# Fitting a minibinder to a Thermofilum cyclophilin-like domain

How can a small protein cover exposed hydrophobic side chains when charged groups lie right beside them? This was the problem posed by the target, a cyclophilin TM1367-like domain-containing protein from Thermofilum. Its site, built mostly of strands, mixed leucines and tyrosines with arginines and glutamate. Nonpolar groups generally benefit from burial, whereas charged groups need partners to replace the water they lose.

Target sequence: MIARVGKISRLDYARVARIALEAEWGEVEVEIPERVLREAGLALSEGDSVNVEVAKEAGSLDEWDVVMGGEVYLKASNPFRVYASLGGLQLVLKSERDYERFQVGEKVYVKLRKTR

Starting binder sequence: PEILKIPMEFKGRKFEILARVVGAKSPLTPEEIEDVKAATLEMMNRRFKEFDEGGLLDELIAPYQAKPITGYLALSSGQHVEVEVKLKVQ

Folding the sequences together gives this model.
């Protein structure tokens, strides 16, 4: 699914970018190491388009430029949010769809691919 | 490796961060261990501030008390490390 890149901020203690991805179903906020973005050739600026998928399995890595996996550690409602740790990097799923899909303790994968 | 005990206070509440390095390419130097402590404290203070502003601080604390949650750090030496972080409420 296509998402629009929203706010990007940098977390200096980890040299990571925190990126808001605005998709039709909701927002995906993900922390990605600056090195990983550079190595993947995924130069993202606010307003860009990127393909994003949130899945329960890694699947084929060849289809994606970045695949990061982790575990859900917290859910909240009002508004709906799912928090996961991707090897220490934070993923926040801000949608009713993803709130209903995931339970605390489940594996989660975020996958990014540049647009063609 | 050994568990690092890092004191933290947030809005008058006292905590102890229990951190264990689980993902490093080589044994850490003493300088790198101090860097892990500082970076872990910064990470947890930032998360506490963010969750408190969203009204979810106690909801954040509970999972960190229940089991370790991994954190990702970039040390000034250039090494990236993963830490397992657990909280103890004082």
């Amino acid at each position: 699914m296509i998402a629009r890149v929203g706010k990007i901020s940098r977390l200096d203690y980890a040299r990571v970018a925190r990126i808001a991805l605005e998709a039709e179903w909701g927002e995906v906020e993900v922390e990605i190491p600056e090195r990983v973005l550079r190595e993947a050739g995924l130069a993202l600026s606010e307003g860009d388009s990127v393909n994003v998928e949130v899945a329960k399995e890694a699947g084929s890595l060849d289809e994606w430029d970045v695949v990061m996996g982790g575990e859900v550690y917290l859910k909240a409602s009002n508004p709906f949010r799912v928090y996961a740790s991707l090897g220490g990097l934070q993923l926040v799923l801000k949608s009713e769809r993803d709130y209903e899909r995931f339970q605390v303790g489940e594996k989660v994968y975020v996958k990014l691919r540049k647009t063609r | 490796p050994e568990i690092l005990k890092i004191p933290m206070e947030f809005k008058g509440r006292k905590f102890e961060i229990l951190a264990r390095v689980v993902g490093a390419k080589s044994p850490l130097t003493p300088e790198e261990i101090e860097d892990v402590k500082a970076a872990t404290l910064e990470m947890m203070n930032r998360r506490f501030k963010e969750f408190d502003e969203g009204g979810l601080l106690d909801e954040l604390i509970a999972p960190y008390q229940a089991k370790p949650i991994t954190g990702y750090l970039a040390l000034s030496s250039g090494q990236h490390v993963e830490v397992e972080v657990k909280l103890k409420v004082q």

Every structure and outcome described here was computed, and none was measured.

The 90-residue binder met the target mainly through its first two helices and its third strand. A script chose the swaps, and each design was built on and compared with the baseline, the best design up to that point. Swaps were carried forward only when a design became the new baseline.

## The first two helices

Arg46Phe replaced a first-helix arginine that rested against target Leu11, close to the like charge of target Arg18. The design scored above the start and became the baseline. Phe46 contacted target Leu11, Tyr13 and Arg18, while binder Arg47 and His80 gained hydrogen bonds to target Tyr13 and Arg15, respectively. The ring probably relieved charge repulsion while covering more of the surface.

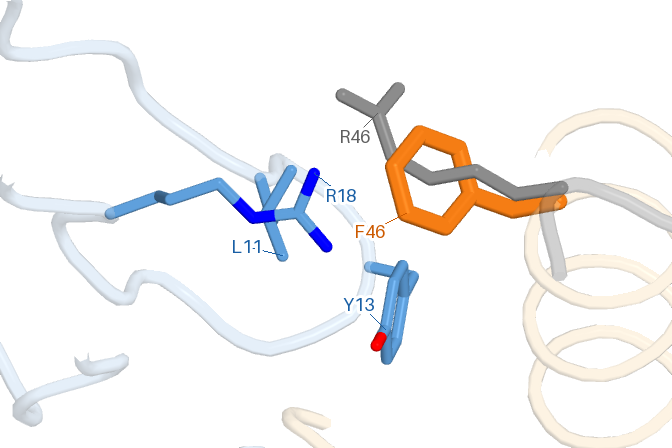
Arg46Phe is shown with the old side chain in gray, the new one in orange, and target Leu11, Tyr13 and Arg18 in blue. Here and below, any dashes link polar atoms that lie close in one sampled model; the text counts only contacts that most of the models share.

Gly54Val added a side chain where the first helix only grazed target Arg81. The calculation was indifferent, and the baseline stayed. Valine brushed target Arg81 and Tyr83, apparently burying too little surface to matter.

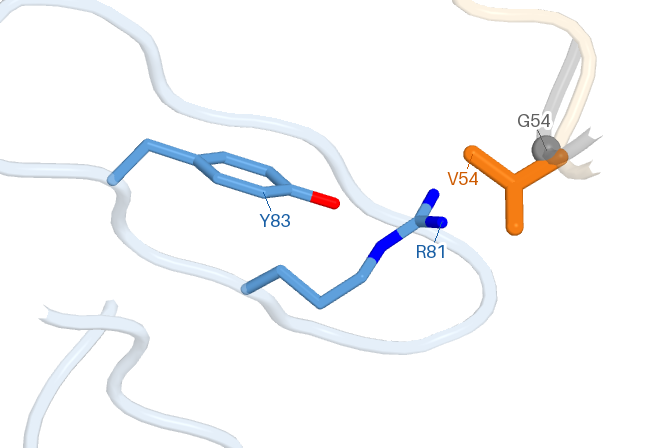
Gly54Val is shown beside target Arg81 and Tyr83.

Leu56Gln/Glu59Asp altered the second helix, where the leucine lay against target Ala76 and Tyr83 and the glutamate against target Leu74. This design ranked far lower. Gln56 traded the leucine's packing for a hydrogen bond to target Arg81, while Asp59 still reached Leu74. Lost hydrophobic contact was a plausible cause, although this design alone could not separate the swaps.

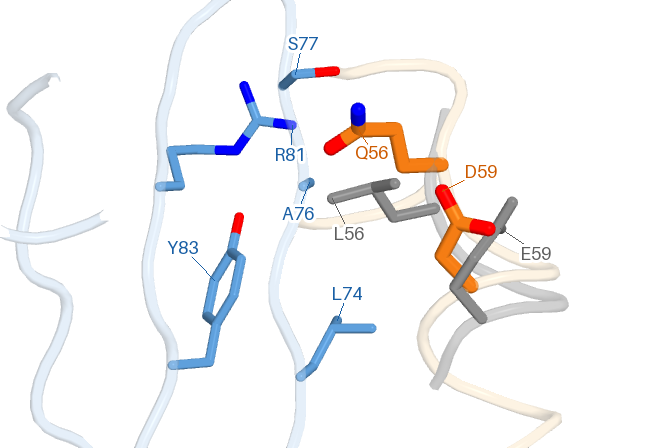
Leu56Gln/Glu59Asp is shown with target Leu74, Ala76, Ser77, Arg81 and Tyr83.

## The third strand and the helices beside it

Glu59Asp/Thr70Val again shortened the glutamate on target Leu74, and also changed a third-strand threonine lying on target Gly87 and Gly88. The pair was predicted to be harmless but brought no gain, so it was not kept. Both new residues preserved the old contacts. The tolerance of Asp59 here pointed to Leu56Gln as the likelier source of the preceding loss.

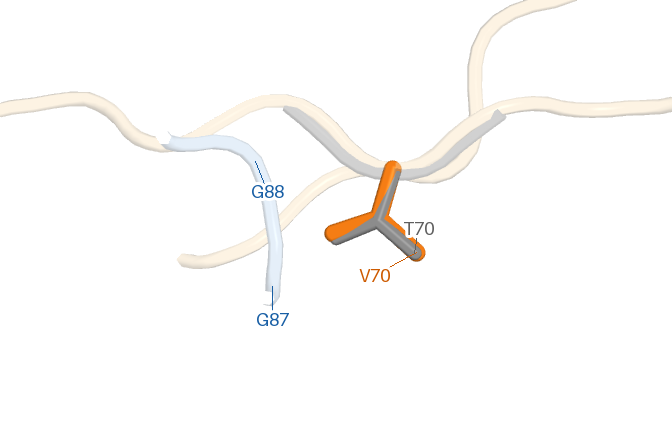
Thr70Val is shown against target Gly87 and Gly88.

Met43Ser/Ile69Ala/Tyr72Arg changed a methionine on target Tyr13, an isoleucine just within reach of target Ser85, and a tyrosine nestled among target Ala14, Val16, Pro33, Gly88 and Leu89. The calculation strongly disfavored it. No reliable binding arrangement emerged, so new contacts could not be read. Trimming hydrophobic side chains while bringing a charge to a nonpolar patch may have been too disruptive.

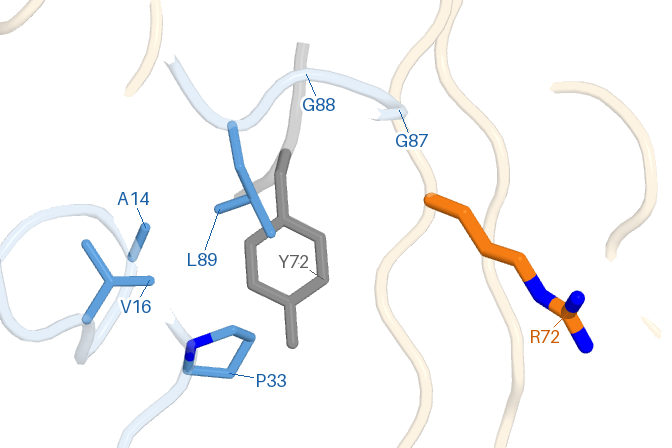
Tyr72Arg, laid onto the earlier design's pose, is shown with target Ala14, Val16, Pro33, Gly87, Gly88 and Leu89.

Arg47Ile replaced a first-helix arginine that formed a salt bridge with target Glu31, hydrogen-bonded to target Tyr13 and leaned on target Gln90, all near the positive charge of target Arg18. It scored far below the baseline. Isoleucine held no lasting contact, and binder Thr70 lost its packing on the target glycines. The arginine's polar partnerships seemed to be worth much more than any repulsion it suffered.

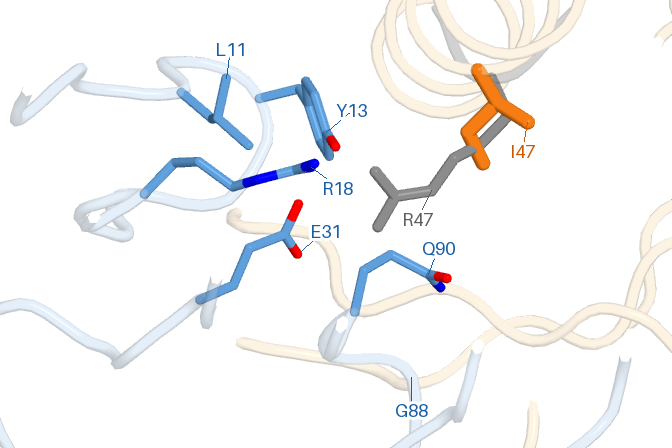
Arg47Ile is shown among target Leu11, Tyr13, Arg18, Glu31, Gly88 and Gln90.

## Charged side chains across the interface

Lys67Tyr/Glu82Gln exchanged a loop lysine paired with target Glu71 and a fourth-strand glutamate that skimmed target Gly87. The design ranked level with the baseline and was set aside. Tyr67 gave up the salt bridge and only brushed target Tyr73, while Gln82 hydrogen-bonded to the Gly87 backbone and binder His80 engaged target Arg35. The gains and losses may have cancelled, or each may have mattered little.

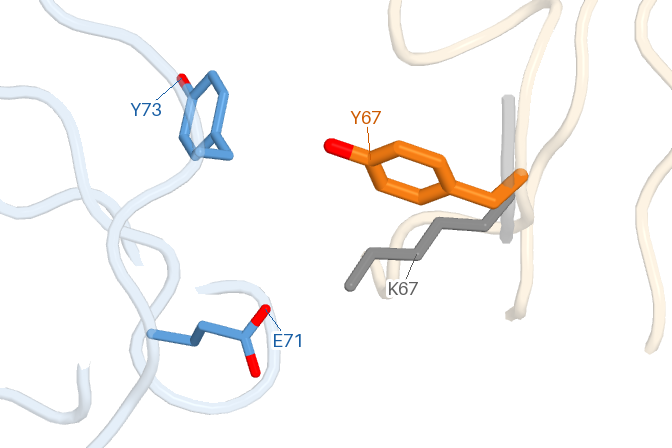
Lys67Tyr is shown near target Glu71 and Tyr73.

Glu50Tyr/Glu59Tyr/Leu73Val involved the glutamate bridging to target Arg18, the glutamate on target Leu74, and a leucine in light contact with target Tyr13 and Ala14. The combination was predicted to be very harmful. The binder could not be placed with confidence. A lost salt bridge or crowding by the new rings might have contributed, but no single swap could be blamed.

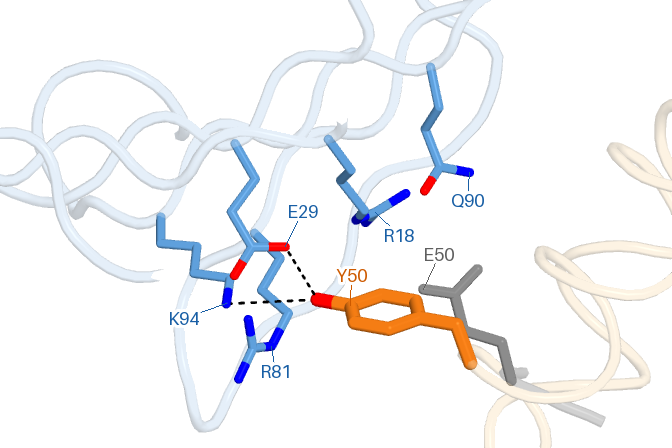
Glu50Tyr is shown with target Arg18, Glu29, Arg81, Gln90 and Lys94.

Arg47Gln put a neutral, polar side chain in place of the arginine that engaged target Tyr13, Glu31 and Gln90. It ranked far below the baseline. Like isoleucine, glutamine found no stable partner, suggesting that polarity alone could not replace arginine's reach and positive charge.

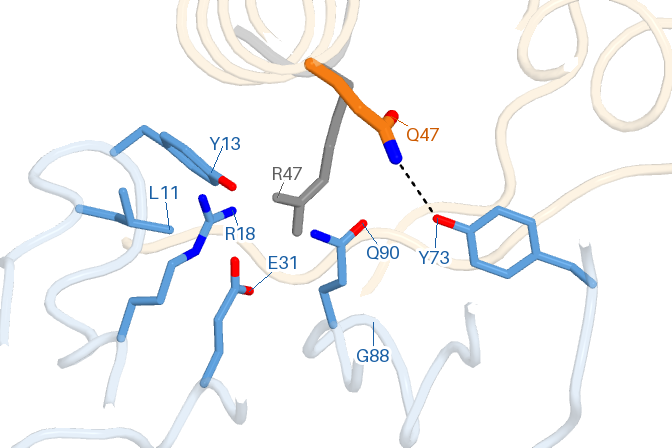
Arg47Gln is shown with target residues including Tyr13, Arg18, Glu31 and Gln90.

## Around the target's glycine loop

Tyr72Asn removed the ring that sat among target Ala14, Val16, Pro33, Gly88 and Leu89. The swap was expected to hurt. Asparagine made a hydrogen bond to the backbone of target Gly87 but lost the packing, and binder Arg47 and Lys67 lost their links to target Tyr13 and Glu71. A small amide probably could not cover this nonpolar patch.

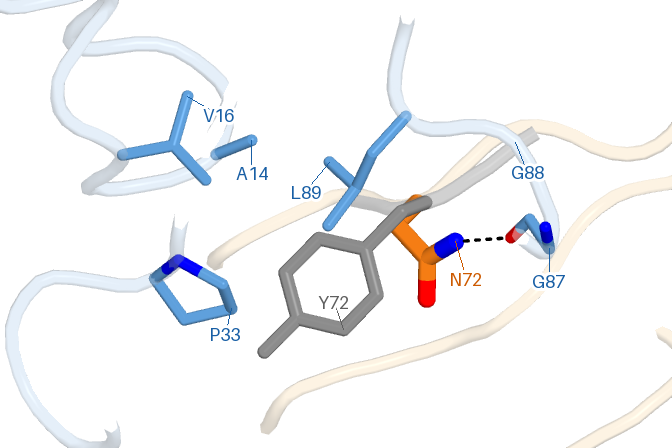
Tyr72Asn is shown with target Ala14, Val16, Pro33, Gly87, Gly88 and Leu89.

Lys25Glu/Thr70Pro changed a loop lysine with no regular target partner and the threonine on target Gly87 and Gly88. The calculation favored this design, which became the baseline. Glu25 formed a salt bridge with target Arg35, binder His80 moved its hydrogen bond from target Arg15 to Arg35, and Pro70 stayed on Gly87. The new charge pair, a backbone stiffened by proline, or both could have supplied the gain.

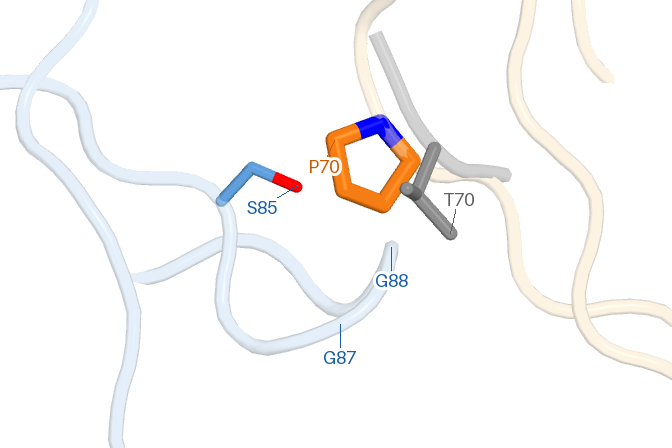
Thr70Pro is shown beside target Ser85, Gly87 and Gly88.

## The helical face and the rim

Glu50Asp/Glu59Gly shortened the partner of target Arg18 and deleted the side chain resting on target Leu74. The result scored below the baseline. Asp50 kept the salt bridge, whereas Gly59 lost contact. Uncovering Leu74 or loosening the helix with glycine might have explained the drop, though a poorer fit of the shorter acid remained possible.

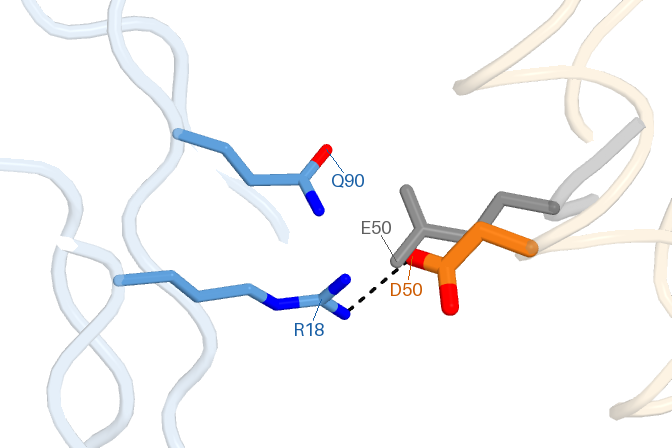
Glu50Asp is shown with target Arg18 and Gln90.

Ser26Arg placed a long, charged side chain at a loop position that had no persistent contact with the target. The ranking was essentially unchanged, and serine was retained. Arginine found no partner either, presumably remaining in solvent.

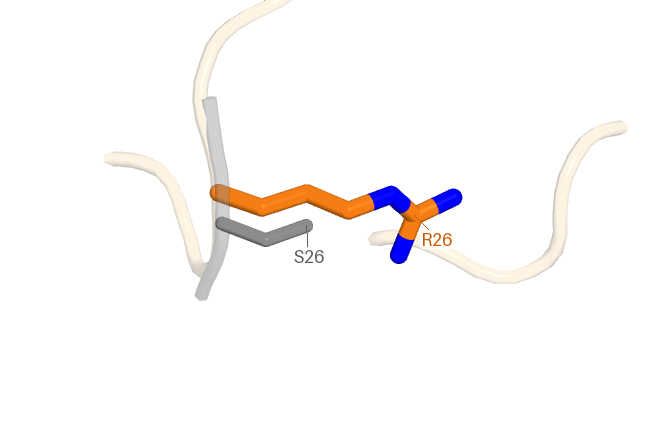
Ser26Arg is shown with no target residue near enough to draw.

Ala39Lys/Pro63Ala/Glu82Ile changed a first-helix alanine without a regular target contact, a second-helix proline grazing target Tyr73, and the glutamate skimming target Gly87. It ranked higher, and all three swaps entered the baseline. Lys39 lay against target Tyr13, while Ala63 and Ile82 remained marginal contacts. Binder Pro70 and Tyr72 gained backbone hydrogen bonds to target Ser85 and Gly88, although binder Phe51 left target Leu74. Lysine's long chain on the ring and a better-seated strand were plausible contributors, but the credit could not be divided.

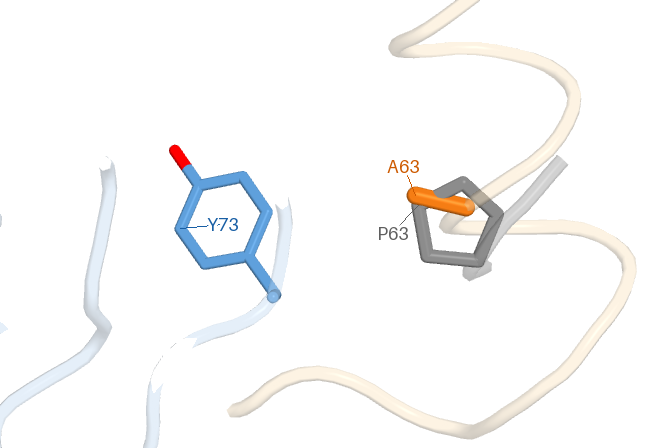
Pro63Ala is shown next to target Tyr73.

## The third and fourth strands

His80Leu replaced a fourth-strand histidine that rested on target Arg35 and hydrogen-bonded to it. The swap was predicted to be neutral and was not carried forward. Leucine only brushed Arg35, and the hydrogen bonds from binder Arg47 to target Tyr13 and from binder Tyr72 to target Gly88 also disappeared. The contacts did not explain why these losses cost so little.

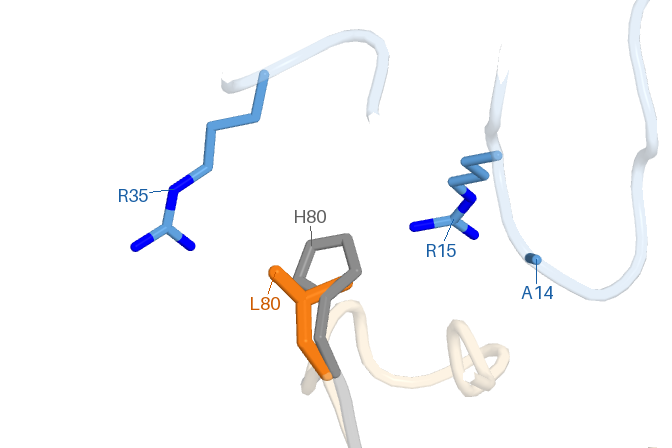
His80Leu is shown with target Ala14, Arg15 and Arg35.

Lys39Phe/Tyr72Leu exchanged the lysine on target Tyr13 and the tyrosine covering target Val16, Pro33, Gly88 and Leu89. This pair was disfavored by the calculation. Phe39 made no lasting contact. Leu72 kept the backbone bond to Gly88 and touched target Ala14 and Leu89, but no longer reached Val16 or Pro33, and binder His80 let go of target Arg35. Leucine may have been too small to span the patch, though the loss at binder position 39 could also have mattered.

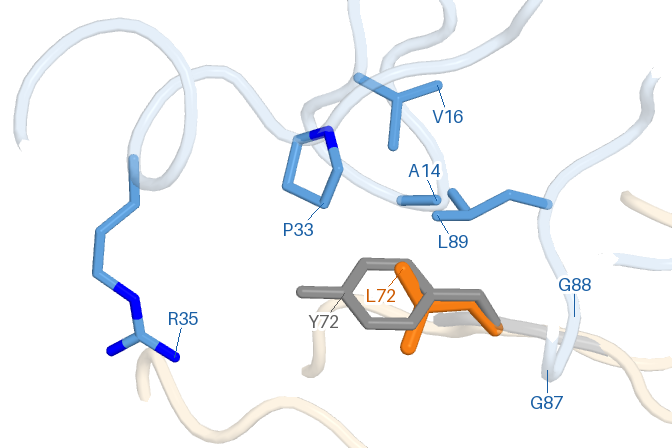
Tyr72Leu is shown with target residues including Ala14, Val16, Pro33, Gly88 and Leu89.

## Where the helices meet the target's strands

Arg47Ala/Leu60Asp cut back the arginine that engaged target Tyr13, Glu31 and Gln90, and replaced a second-helix leucine at the edge of target Tyr73 and Leu74. The design was expected to hurt binding greatly. Ala47 held no contact, while Asp60 stayed as peripheral as the leucine. The drop matched the single swaps of Arg47, although an acid near nonpolar surface may have added a penalty.

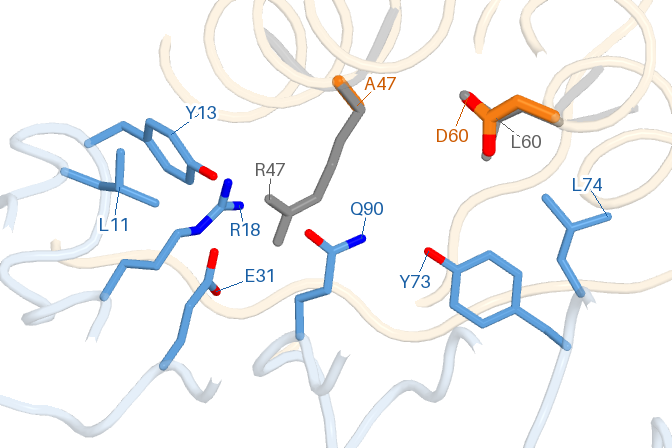
Arg47Ala/Leu60Asp is shown with target Leu11, Tyr13, Arg18, Glu31, Tyr73, Leu74 and Gln90.

Glu42Gln/Arg47Leu/Pro70Val altered a glutamate on target Tyr13, the same arginine bridging to target Glu31, and the proline at target Ser85 and Gly87. It scored far below the baseline. Gln42 drew back from Tyr13, and Val70 kept the backbone bond to Ser85 while touching both target glycines. Leu47 retained packing on target Gln90 but none of the arginine's polar bonds, whose loss was again the likeliest cause.

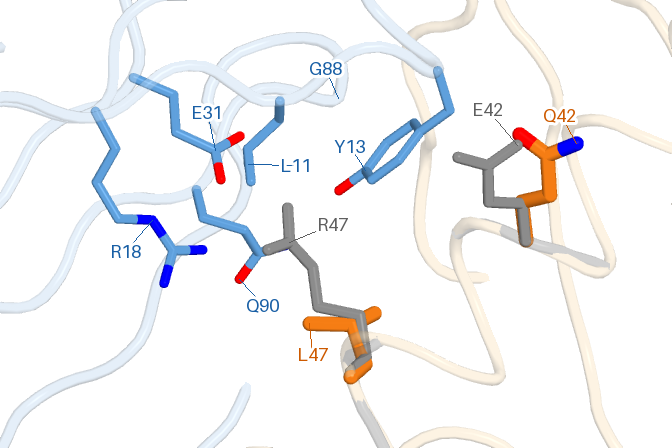
Glu42Gln/Arg47Leu is shown with target Leu11, Tyr13, Arg18, Glu31, Gly88 and Gln90.

## Near target Pro33 and Arg35

Glu25Gln/Tyr72Asn neutralized the loop partner of target Arg35 and shrank the side chain covering target Val16, Pro33, Gly88 and Leu89. The design ranked lower, leaving the baseline in place. Gln25 lost the salt bridge, and Asn72 held Gly88 and Leu89 without reaching Val16 or Pro33. Since Tyr72Asn had already been disfavored alone, this result could not establish what the salt bridge was worth.

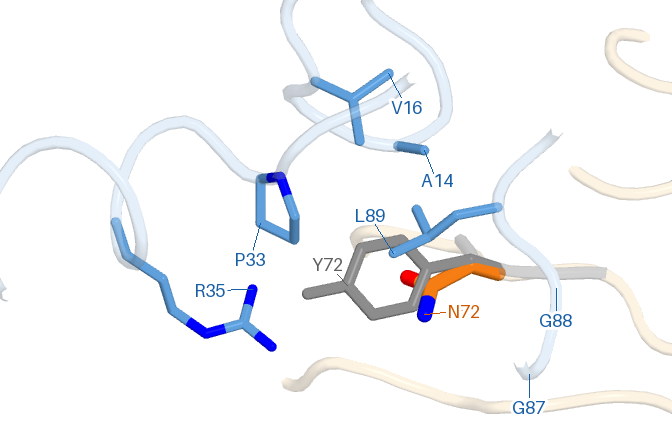
Tyr72Asn is shown with target residues including Val16, Pro33, Arg35, Gly88 and Leu89.

## The whole interface

The best design overall carried Lys25Glu/Ala39Lys/Arg46Phe/Pro63Ala/Thr70Pro/Glu82Ile. It ranked far above the start, and its interface was predicted with confidence.

Its sequence: PEILKIPMEFKGRKFEILARVVGAESPLTPEEIEDVKAKTLEMMNFRFKEFDEGGLLDELIAAYQAKPIPGYLALSSGQHVIVEVKLKVQ

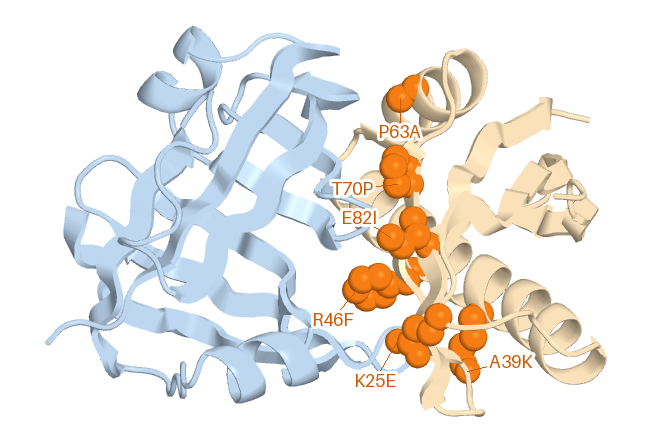
The whole final complex is shown with the target in pale blue, the binder in pale orange, and side chains that differ from the start as orange spheres.

On the binder's first helix, the predictions favored different chemistry at adjacent positions. Position 46 did better with phenylalanine than arginine against target Leu11 and Arg18, while position 47 called for arginine to reach target Glu31 and Tyr13. Both starting side chains could approach the like charge of target Arg18, but only Arg47 was modelled with an acidic partner. The best design also kept binder Glu50 paired with Arg18.

Elsewhere, the calculation preferred tyrosine at binder position 72, large enough to span target Val16, Pro33 and Leu89, and probably a hydrophobic residue such as leucine at position 56, against target Ala76 and Tyr83. Binder Glu25 with Pro70, and Lys39 with Ala63 and Ile82, were favored as groups. Binder positions 26, 54, 67 and 80 tolerated the swaps tried, and position 59 accepted either acid.

The predictions argued most firmly against replacing binder Arg47, whether with a polar or a hydrophobic residue, and against giving up the ring of Tyr72. With less certainty, because those swaps came in combinations, they also discouraged a polar residue at binder position 56, glycine at 59, and tyrosines at 50 and 59.